# Reshaping a minibinder against an SGNH hydrolase domain

The binder covers a surface made of an exposed strand, neighbouring helices and several loops on an SGNH hydrolase domain-containing protein from Enterobacteriaceae. It is a 77-residue minibinder that meets this surface with a strand and two helices.

Target: MFVWGDSHGAEISYALSKLTSVYTATYSACPPVVGFTSTERPECQAHNMRVLDFILNNKKIKNVVLAANYNKYEGDEKYSGFVKGFENTVKKLTDGGKRVTVLDQIPSPGVNVPNDLANAKFIVNKSFAYDDTTFKKIEFENGVNIFHFEKYLCDRDSCSMMYENYPVLFDDNHLSLTVAKIMAPHIYEMISDNRKENERF

Starting binder: MRLKKKKKVEHFIDDDEKEELKERLKQLEGYIKSFKKFIEKVEKNGDDDEDAQKQVKIRELMMPAIREDMEFLEDIL

Structure prediction before any mutation:
């Protein structure tokens, strides 16, 4: 299993490593997209080309998990080519015989979750609107698995800052490790069930 | 297919990202201190108020999760 992402792949990769062998390439503010350019991360494109070549030339890598903070990369002049580049990257992976699982947008309230909770006189679980605006623009081929964080962290379009009694994020956008460890078995089951079906045929 | 558990996470971190993660680690340490201070204050005052005790319990349940995030950040730094 190979986890390829920006910084949103780091917690999930760590959590998945408790369940299976994981290779990882995560680079902050550099999403798993060939043809993406960033003035913030000038080396992003070269890094992504190297990661793609490594994955495609390694026959032992059969499953690729993609993670990104999708909403970061649209509507900002620093970034170019995200949506179409993401679609093309997935296609290159599937054409290369890889099974692709895409993690969707981690729900974010636009505030630092632990700080907001810690500074409250009375800590309560707060709700906020799910924003998957950028993720919705990406079109996927048949056979691409999509993992939906919102199925666990939201009730329809209303998401929560706490899962049970745990902060969902450890800042304003990164998944907490505790919640990542809760999500990882579900991600792994999605990948494992597809493998069992394919092996039977 | 074989399931193997490994504690190896390879994350590419540049110097700017290291500085951001150190700042976040410091913030998480501050939240733990704030929670401990609240719990000590409620205990010292002998406050038996139901809402005060619920707020102690919430903080006690949250601290282990915050400590896991601190451990993760320390491991990748």
């Amino acid at each position: 299993m190979f986890v390829w992402g920006d910084s949103h792949g780091a917690e999930i990769s760590y959590a998945l490593s408790k369940l299976t062998s994981v290779y990882t390439a995560t680079y902050s503010a550099c999403p798993p997209v060939v043809g993406f350019t960033s003035t913030e991360r000038p080396e992003c494109q070269a890094h992504n080309m190297r990661v793609l070549d490594f994955i495609l030339n390694n026959k032992k890598i059969k499953n690729v998990v993609l993670a990104a903070n999708y909403n970061k990369y649209e509507g900002d002049e620093k970034y170019s080519g995200f949506v179409k580049g993401f679609e093309n990257t997935v296609k290159k992976l599937t054409d290369g015989g890889k099974r692709v699982t895409v993690l969707d947008q981690i729900p974010s309230p636009g505030v630092n979750v632990p700080n907001d909770l810690a500074n409250a006189k009375f800590i309560v679980n707060k709700s906020f609107a799910y924003d998957d605006t950028t993720f919705k623009k990406i079109e996927f081929e048949n056979g691409v698995n999509i993992f939906h964080f919102e199925k666990y962290l939201c009730d329809r379009d209303s998401c929560s800052m706490m899962y049970e009694n745990y902060p969902v994020l450890f800042d304003d956008n990164h998944l907490s490790l505790t919640v990542a460890k809760i999500m990882a078995p579900h991600i792994y089951e999605m990948i494992s069930d597809n493998r069992k079906e394919n092996e039977r045929f | 297919m074989r399931l193997k558990k490994k504690k190896k996470v390879e994350h590419f971190i540049d110097d700017d990202e290291k500085e951001e993660l150190k700042e976040r680690l410091k913030q998480l340490e501050g939240y733990i201190k704030s929670f401990k201070k609240f719990i000590e204050k409620v205990e010292k005052n002998g406050d038996d108020d139901e809402d005060a005790q619920k707020q102690v319990k919430i903080r006690e349940l949250m601290m282990p999760a915050i400590r896991e995030d601190m451990e993760f950040l320390e491991d990748i730094l």

All structures and binding outcomes here are computed predictions, not measurements. Each round makes replacements in the template, the best design so far, and is judged against it.

## The helices and the target's loops

Round 1. The binder's Arg59 hydrogen-bonds to the backbone of target Ala120 and touches Ile123, while its Glu68 bonds to Thr178 and forms a salt bridge with Lys181. True or false: Arg59Asp/Glu68Val is predicted to outperform the template?

Result: False, it is predicted to underperform. The variant cannot be placed reliably, so its contacts are unknown. Aspartate cannot donate arginine's hydrogen bond and valine cannot pair with lysine, so either could be responsible.

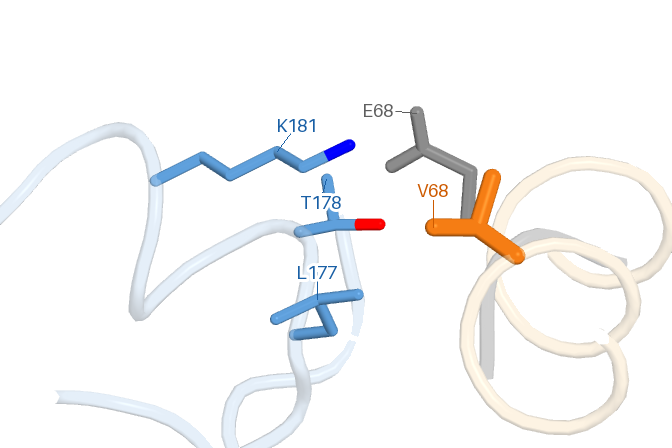
Glu68Val near target Leu177, Thr178 and Lys181, with the old side chain gray, the new one orange and target residues blue. These views use one predicted model apiece and draw its polar contacts as dashes; the discussion ignores those that don't recur across predictions.

Round 2. The binder's Tyr31 hydrogen-bonds to target Asn112 and rests against Pro114, Asn115 and Ala118. Its Gln55 touches Phe122 and Ile123 and bonds to the latter's backbone. After Tyr31Arg/Gln55Ile, should the binder bind more or less avidly?

Result: Much less avidly, by prediction, and with no dependable pose. Losing the aromatic ring, the polar amide or both may explain it.

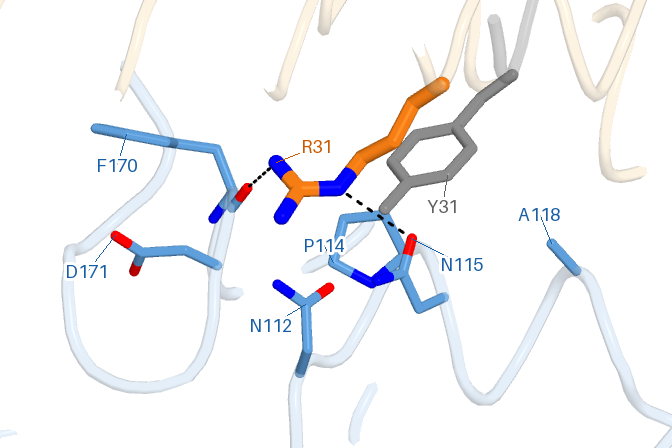
Tyr31Arg with target Asn112, Pro114, Asn115, Ala118, Phe170 and Asp171.

Round 3. The binder's His11 touches and hydrogen-bonds to target Thr26, and Gln55 again sits by Phe122 and Ile123. Compare His11Gln/Gln55Arg with the template: which is predicted to bind more tightly?

Result: Neither; they look about equivalent, so the template stays. The pose shifts, with Gln11 touching target Thr24 and Arg55 bonding to the Ala120 backbone. Binder Glu20 gains a salt bridge with target Arg41, perhaps helping to offset contacts lost at Ile123.

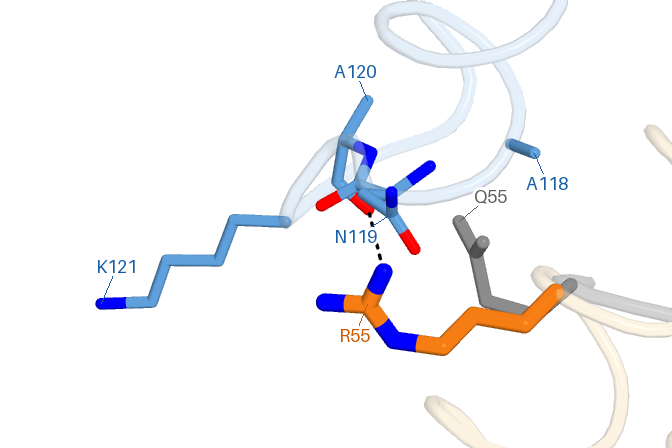
Gln55Arg near target Ala118, Asn119, Ala120 and Lys121, with the old binder laid onto the new pose.

## The strand and the helical face

Round 4. Val9, on the binder's strand, nestles against target Ser13, Tyr14 and Thr24. What is the predicted verdict on Val9Ile: tighter, looser or the same binding?

Result: About the same, and valine stays. Ile9 keeps only Thr24, while binder Tyr31 gains a hydrogen bond to target Asn115. The extra carbon apparently offers nothing useful.

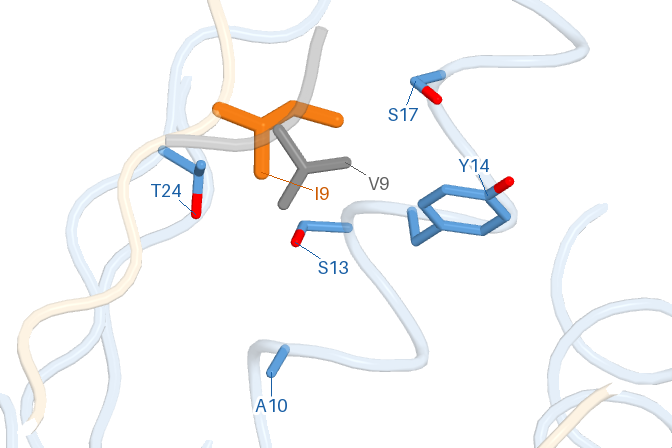
Val9Ile among target Ala10, Ser13, Tyr14, Ser17 and Thr24.

Round 5. The binder's Lys4 only grazes target Ser21, and Gln55 holds the Ile123 backbone. Where is Lys4Tyr/Gln55Phe expected to stand relative to the template in binding?

Result: Behind it, with an uncertain pose. Phenylalanine, like isoleucine, lacks the hydrogen-bond donors of glutamine and arginine. That suggests position 55 prefers a donor, though no round changes it alone.

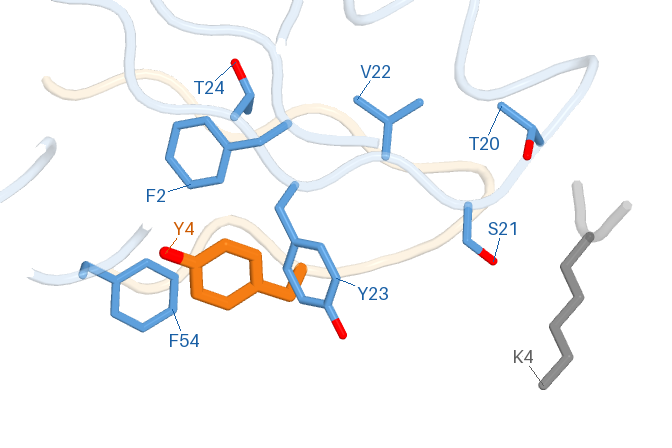
Lys4Tyr near target Thr20, Ser21, Val22 and Tyr23, with the variant laid onto the earlier design's pose.

Round 6. The binder's Phe72 lies against target Ala10, Glu11, Tyr14 and Leu177. Does Phe72Asn favour or disfavour predicted binding?

Result: It does neither, and is not kept. Asn72 touches Leu177 and hydrogen-bonds to Lys181. The pose shifts, breaking strand bonds to target Thr26 but adding polar contacts with Ser28, Glu11 and the Phe170 backbone, which may compensate.

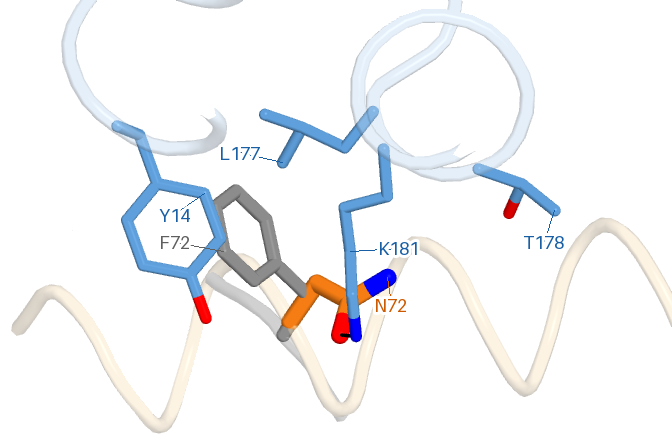
Phe72Asn with target Tyr14, Leu177, Thr178 and Lys181, the old binder laid onto the new pose.

## Along the target's exposed strand

Round 7. Lys8, just before the binder's strand, brushes target Ser17 and Val22. True or false: Lys8Val would outperform the template in predicted binding?

Result: True, and it becomes the template. Val8 makes a backbone-to-backbone hydrogen bond with target Thr24, and binder Tyr31 bonds to Asn115. Valine favours an extended backbone, so it probably helps lengthen the strand pairing.

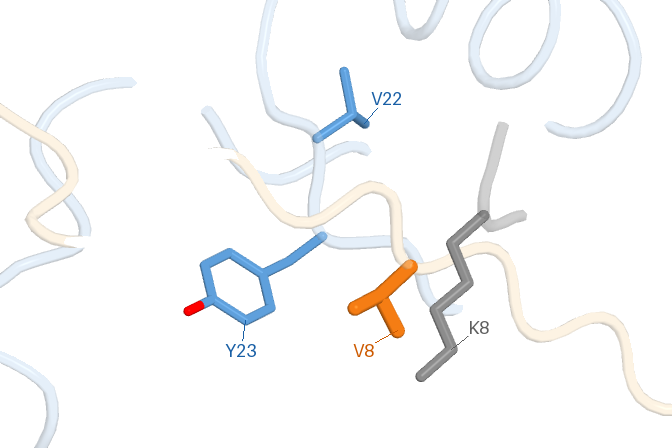
Lys8Val beside target Val22 and Tyr23.

Round 8. The binder's Lys7 skims target Val22, while His11 now touches Ser7 and Ala10 and bonds to Thr26. After Lys7Phe/His11Lys, is modelled binding more or less avid?

Result: Far less avid, it seems. Phe7 makes only glancing contact with Val22 and Thr24, Lys11 finds no lasting partner, and binder Val9 loses Thr24. A flexible lysine may fit poorly where histidine sat, but Phe7 could share the blame.

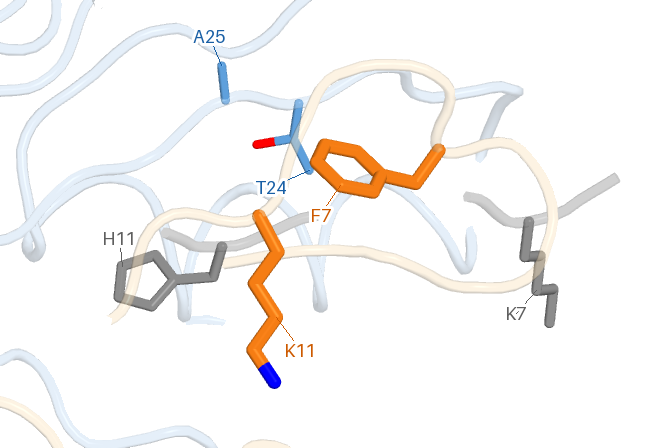
Lys7Phe/His11Lys near target Thr24 and Ala25, with the old binder laid onto the new pose.

Round 9. The binder's Phe12 pairs its backbone with target Thr26 and touches Tyr27 and His47, while Ala65 on the second helix contacts Thr178. Which is predicted to bind more tightly, Phe12His/Ala65Ser or the template?

Result: The variant, so both replacements carry forward. His12 keeps Thr26 and Tyr27 but leaves His47. Ser65 hydrogen-bonds to Thr178 as binder Glu68 gives up its own bond there, and binder Glu17 gains contact with target Arg41. A small hydroxyl plausibly suits the threonine, though either replacement could supply the gain.

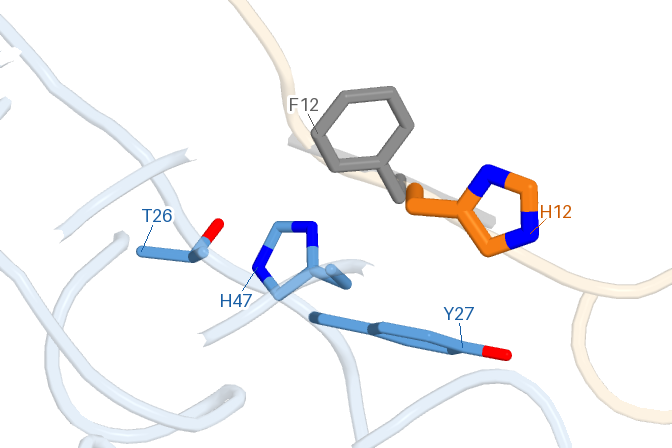
Phe12His with target Thr26, Tyr27 and His47.

## Around the target's Phe170, Arg41 and Tyr166

Round 10. The binder's Leu28 just reaches target Phe170, and Tyr31 covers Pro114, Asn115 and Ala118. Is Leu28Ile/Tyr31Phe predicted to give tighter, looser or the same binding?

Result: Looser. Ile28 settles against Phe170, but Phe31 loses Ala118, and binder Glu17 loses its salt bridge with target Arg41. Tyrosine's hydroxyl may matter, or the branched isoleucine may suit the helix less well.

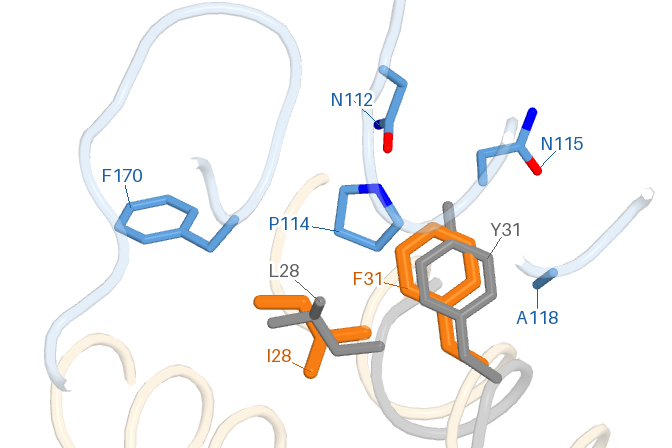
Leu28Ile/Tyr31Phe with target Asn112, Pro114, Asn115, Ala118 and Phe170.

Round 11. The binder's Glu17 hydrogen-bonds to target Ser28 and forms a salt bridge with Arg41. Where should Glu17Gly stand relative to the template in predicted binding?

Result: Roughly level, and glutamate stays. Gly17 makes no consistent contact, so these polar links seem dispensable, perhaps because water competes for them.

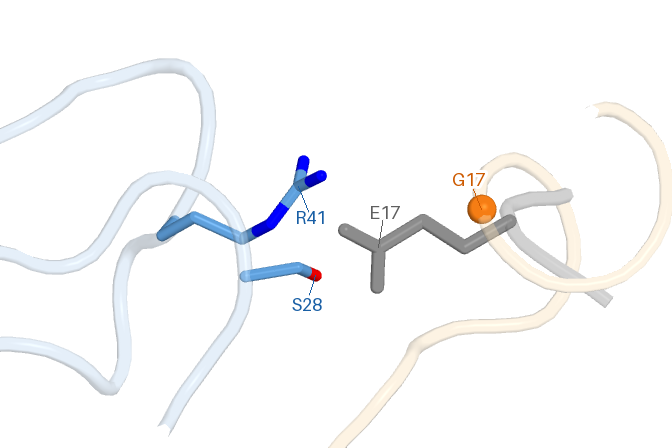
Glu17Gly beside target Ser28 and Arg41.

Round 12. Leu73, late in the binder's second helix, leans on target Phe170. Is Leu73Ala expected to favour or disfavour binding?

Result: It disfavours predicted binding. Ala73 no longer holds Phe170. Far away, binder Val8 and Glu10 lose backbone bonds to target Thr24, while Lys4 gains contacts around Leu19. Leucine's nonpolar bulk probably helps seat the whole binder.

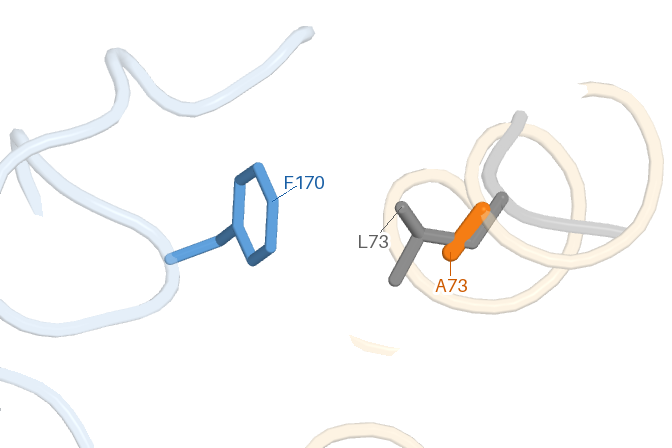
Leu73Ala next to target Phe170.

Round 13. Pro64, within the binder's second helix, has no regular partner on the target. True or false: Pro64Lys is predicted to outperform the template?

Result: True, and it joins the template. Lys64 only brushes target Tyr166, and binder Leu61 now rests on that ring, while Glu17 and Glu68 lose nonpolar contact with target Arg41 and Leu177, respectively. Proline interrupts helical hydrogen bonding, so the gain may come from a more regular helix.

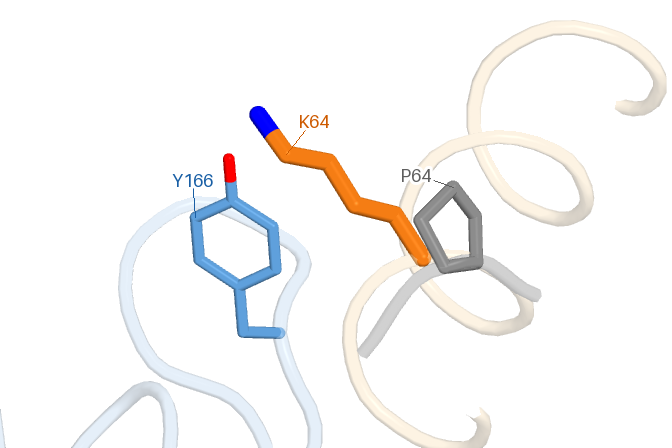
Pro64Lys near target Tyr166.

## The binder's amino-terminal loop and strand

Round 14. The binder's Lys6 lightly touches target Ser17 and Val22. After Lys6Leu, should it bind more or less avidly?

Result: Apparently neither; predicted binding is about unchanged, and lysine stays. Leu6 contacts target Ser13, Tyr14, Ser17, Val22 and Thr24, and binder Leu3 and Lys5 also gain contacts. These additions do not explain the tie.

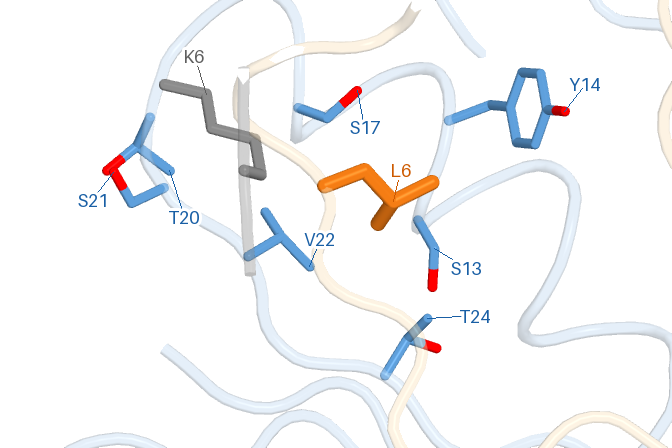
Lys6Leu among target Ser13, Tyr14, Ser17, Val22 and Thr24.

Round 15. The binder's Glu10 pairs its backbone with target Thr26. Compare Glu10Phe with the template: which is predicted to bind more tightly?

Result: Neither, so it is not kept. Phe10 pairs with both Thr24 and Thr26 and touches Ala25, but binder Asp14 and Asp16 lose contacts with target Arg41. The gains and losses may cancel.

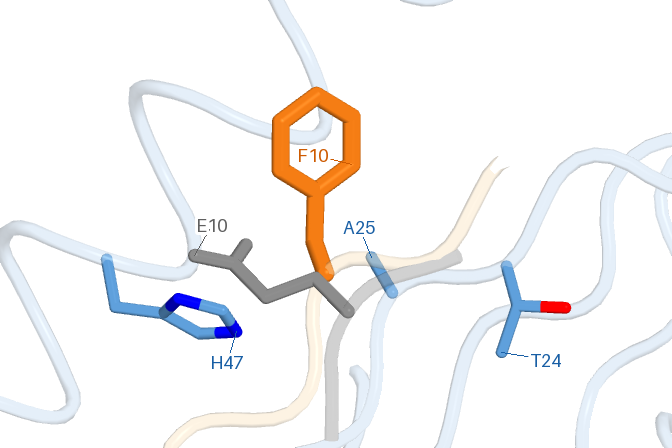
Glu10Phe with target Thr24, Ala25 and His47.

## What does this target want from a binder?

The best design carries Lys8Val/Phe12His/Pro64Lys/Ala65Ser. It is predicted to bind far better than the start, and its interface is modelled with confidence.

Final binder: MRLKKKKVVEHHIDDDEKEELKERLKQLEGYIKSFKKFIEKVEKNGDDDEDAQKQVKIRELMMKSIREDMEFLEDIL

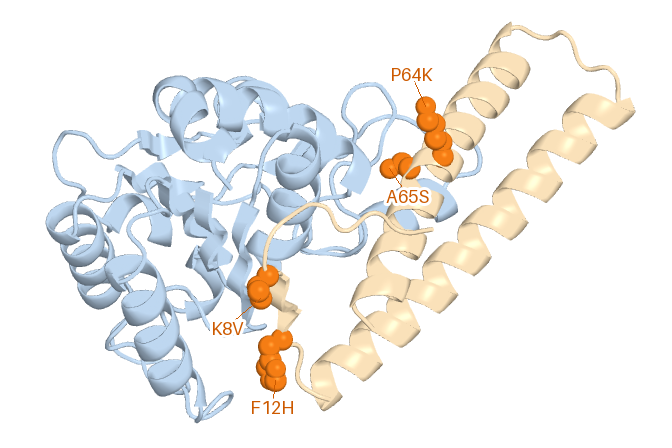
The final complex, target pale blue and binder pale orange, with side chains that differ from the start as orange spheres.

The predictions favour a binder strand paired with the target's Thr24 to Ser28 stretch, with strand-friendly valine at position 8 and histidine bonding to Thr26 at 11. They also favour a second helix without proline at 64 and with leucine at 73 against target Phe170. His12 and Ser65, the latter bonding to target Thr178, are supported as a pair.

Paired replacements point less firmly to keeping tyrosine at 31 over the target's Pro114 to Ala118 patch, hydrogen-bond donors at 55 and 59 for the backbone around Ile123, and an acid at 68 for Lys181. Binder Phe35, Ile58 and Met62 also surround Ile123, Arg24 pairs with Asp171, and Asp69 bonds to the Leu177 backbone, but these positions are untested.

The predictions caution against shrinking Leu73 to alanine and, more tentatively, against lysine at 11 or nonpolar residues at 55. Larger nonpolar side chains at 9 and 10, or leucine at 6, bring no predicted gain, while Glu17 and Phe72 prove replaceable, the latter with a shifted pose. More contacts alone do not guarantee better predicted binding.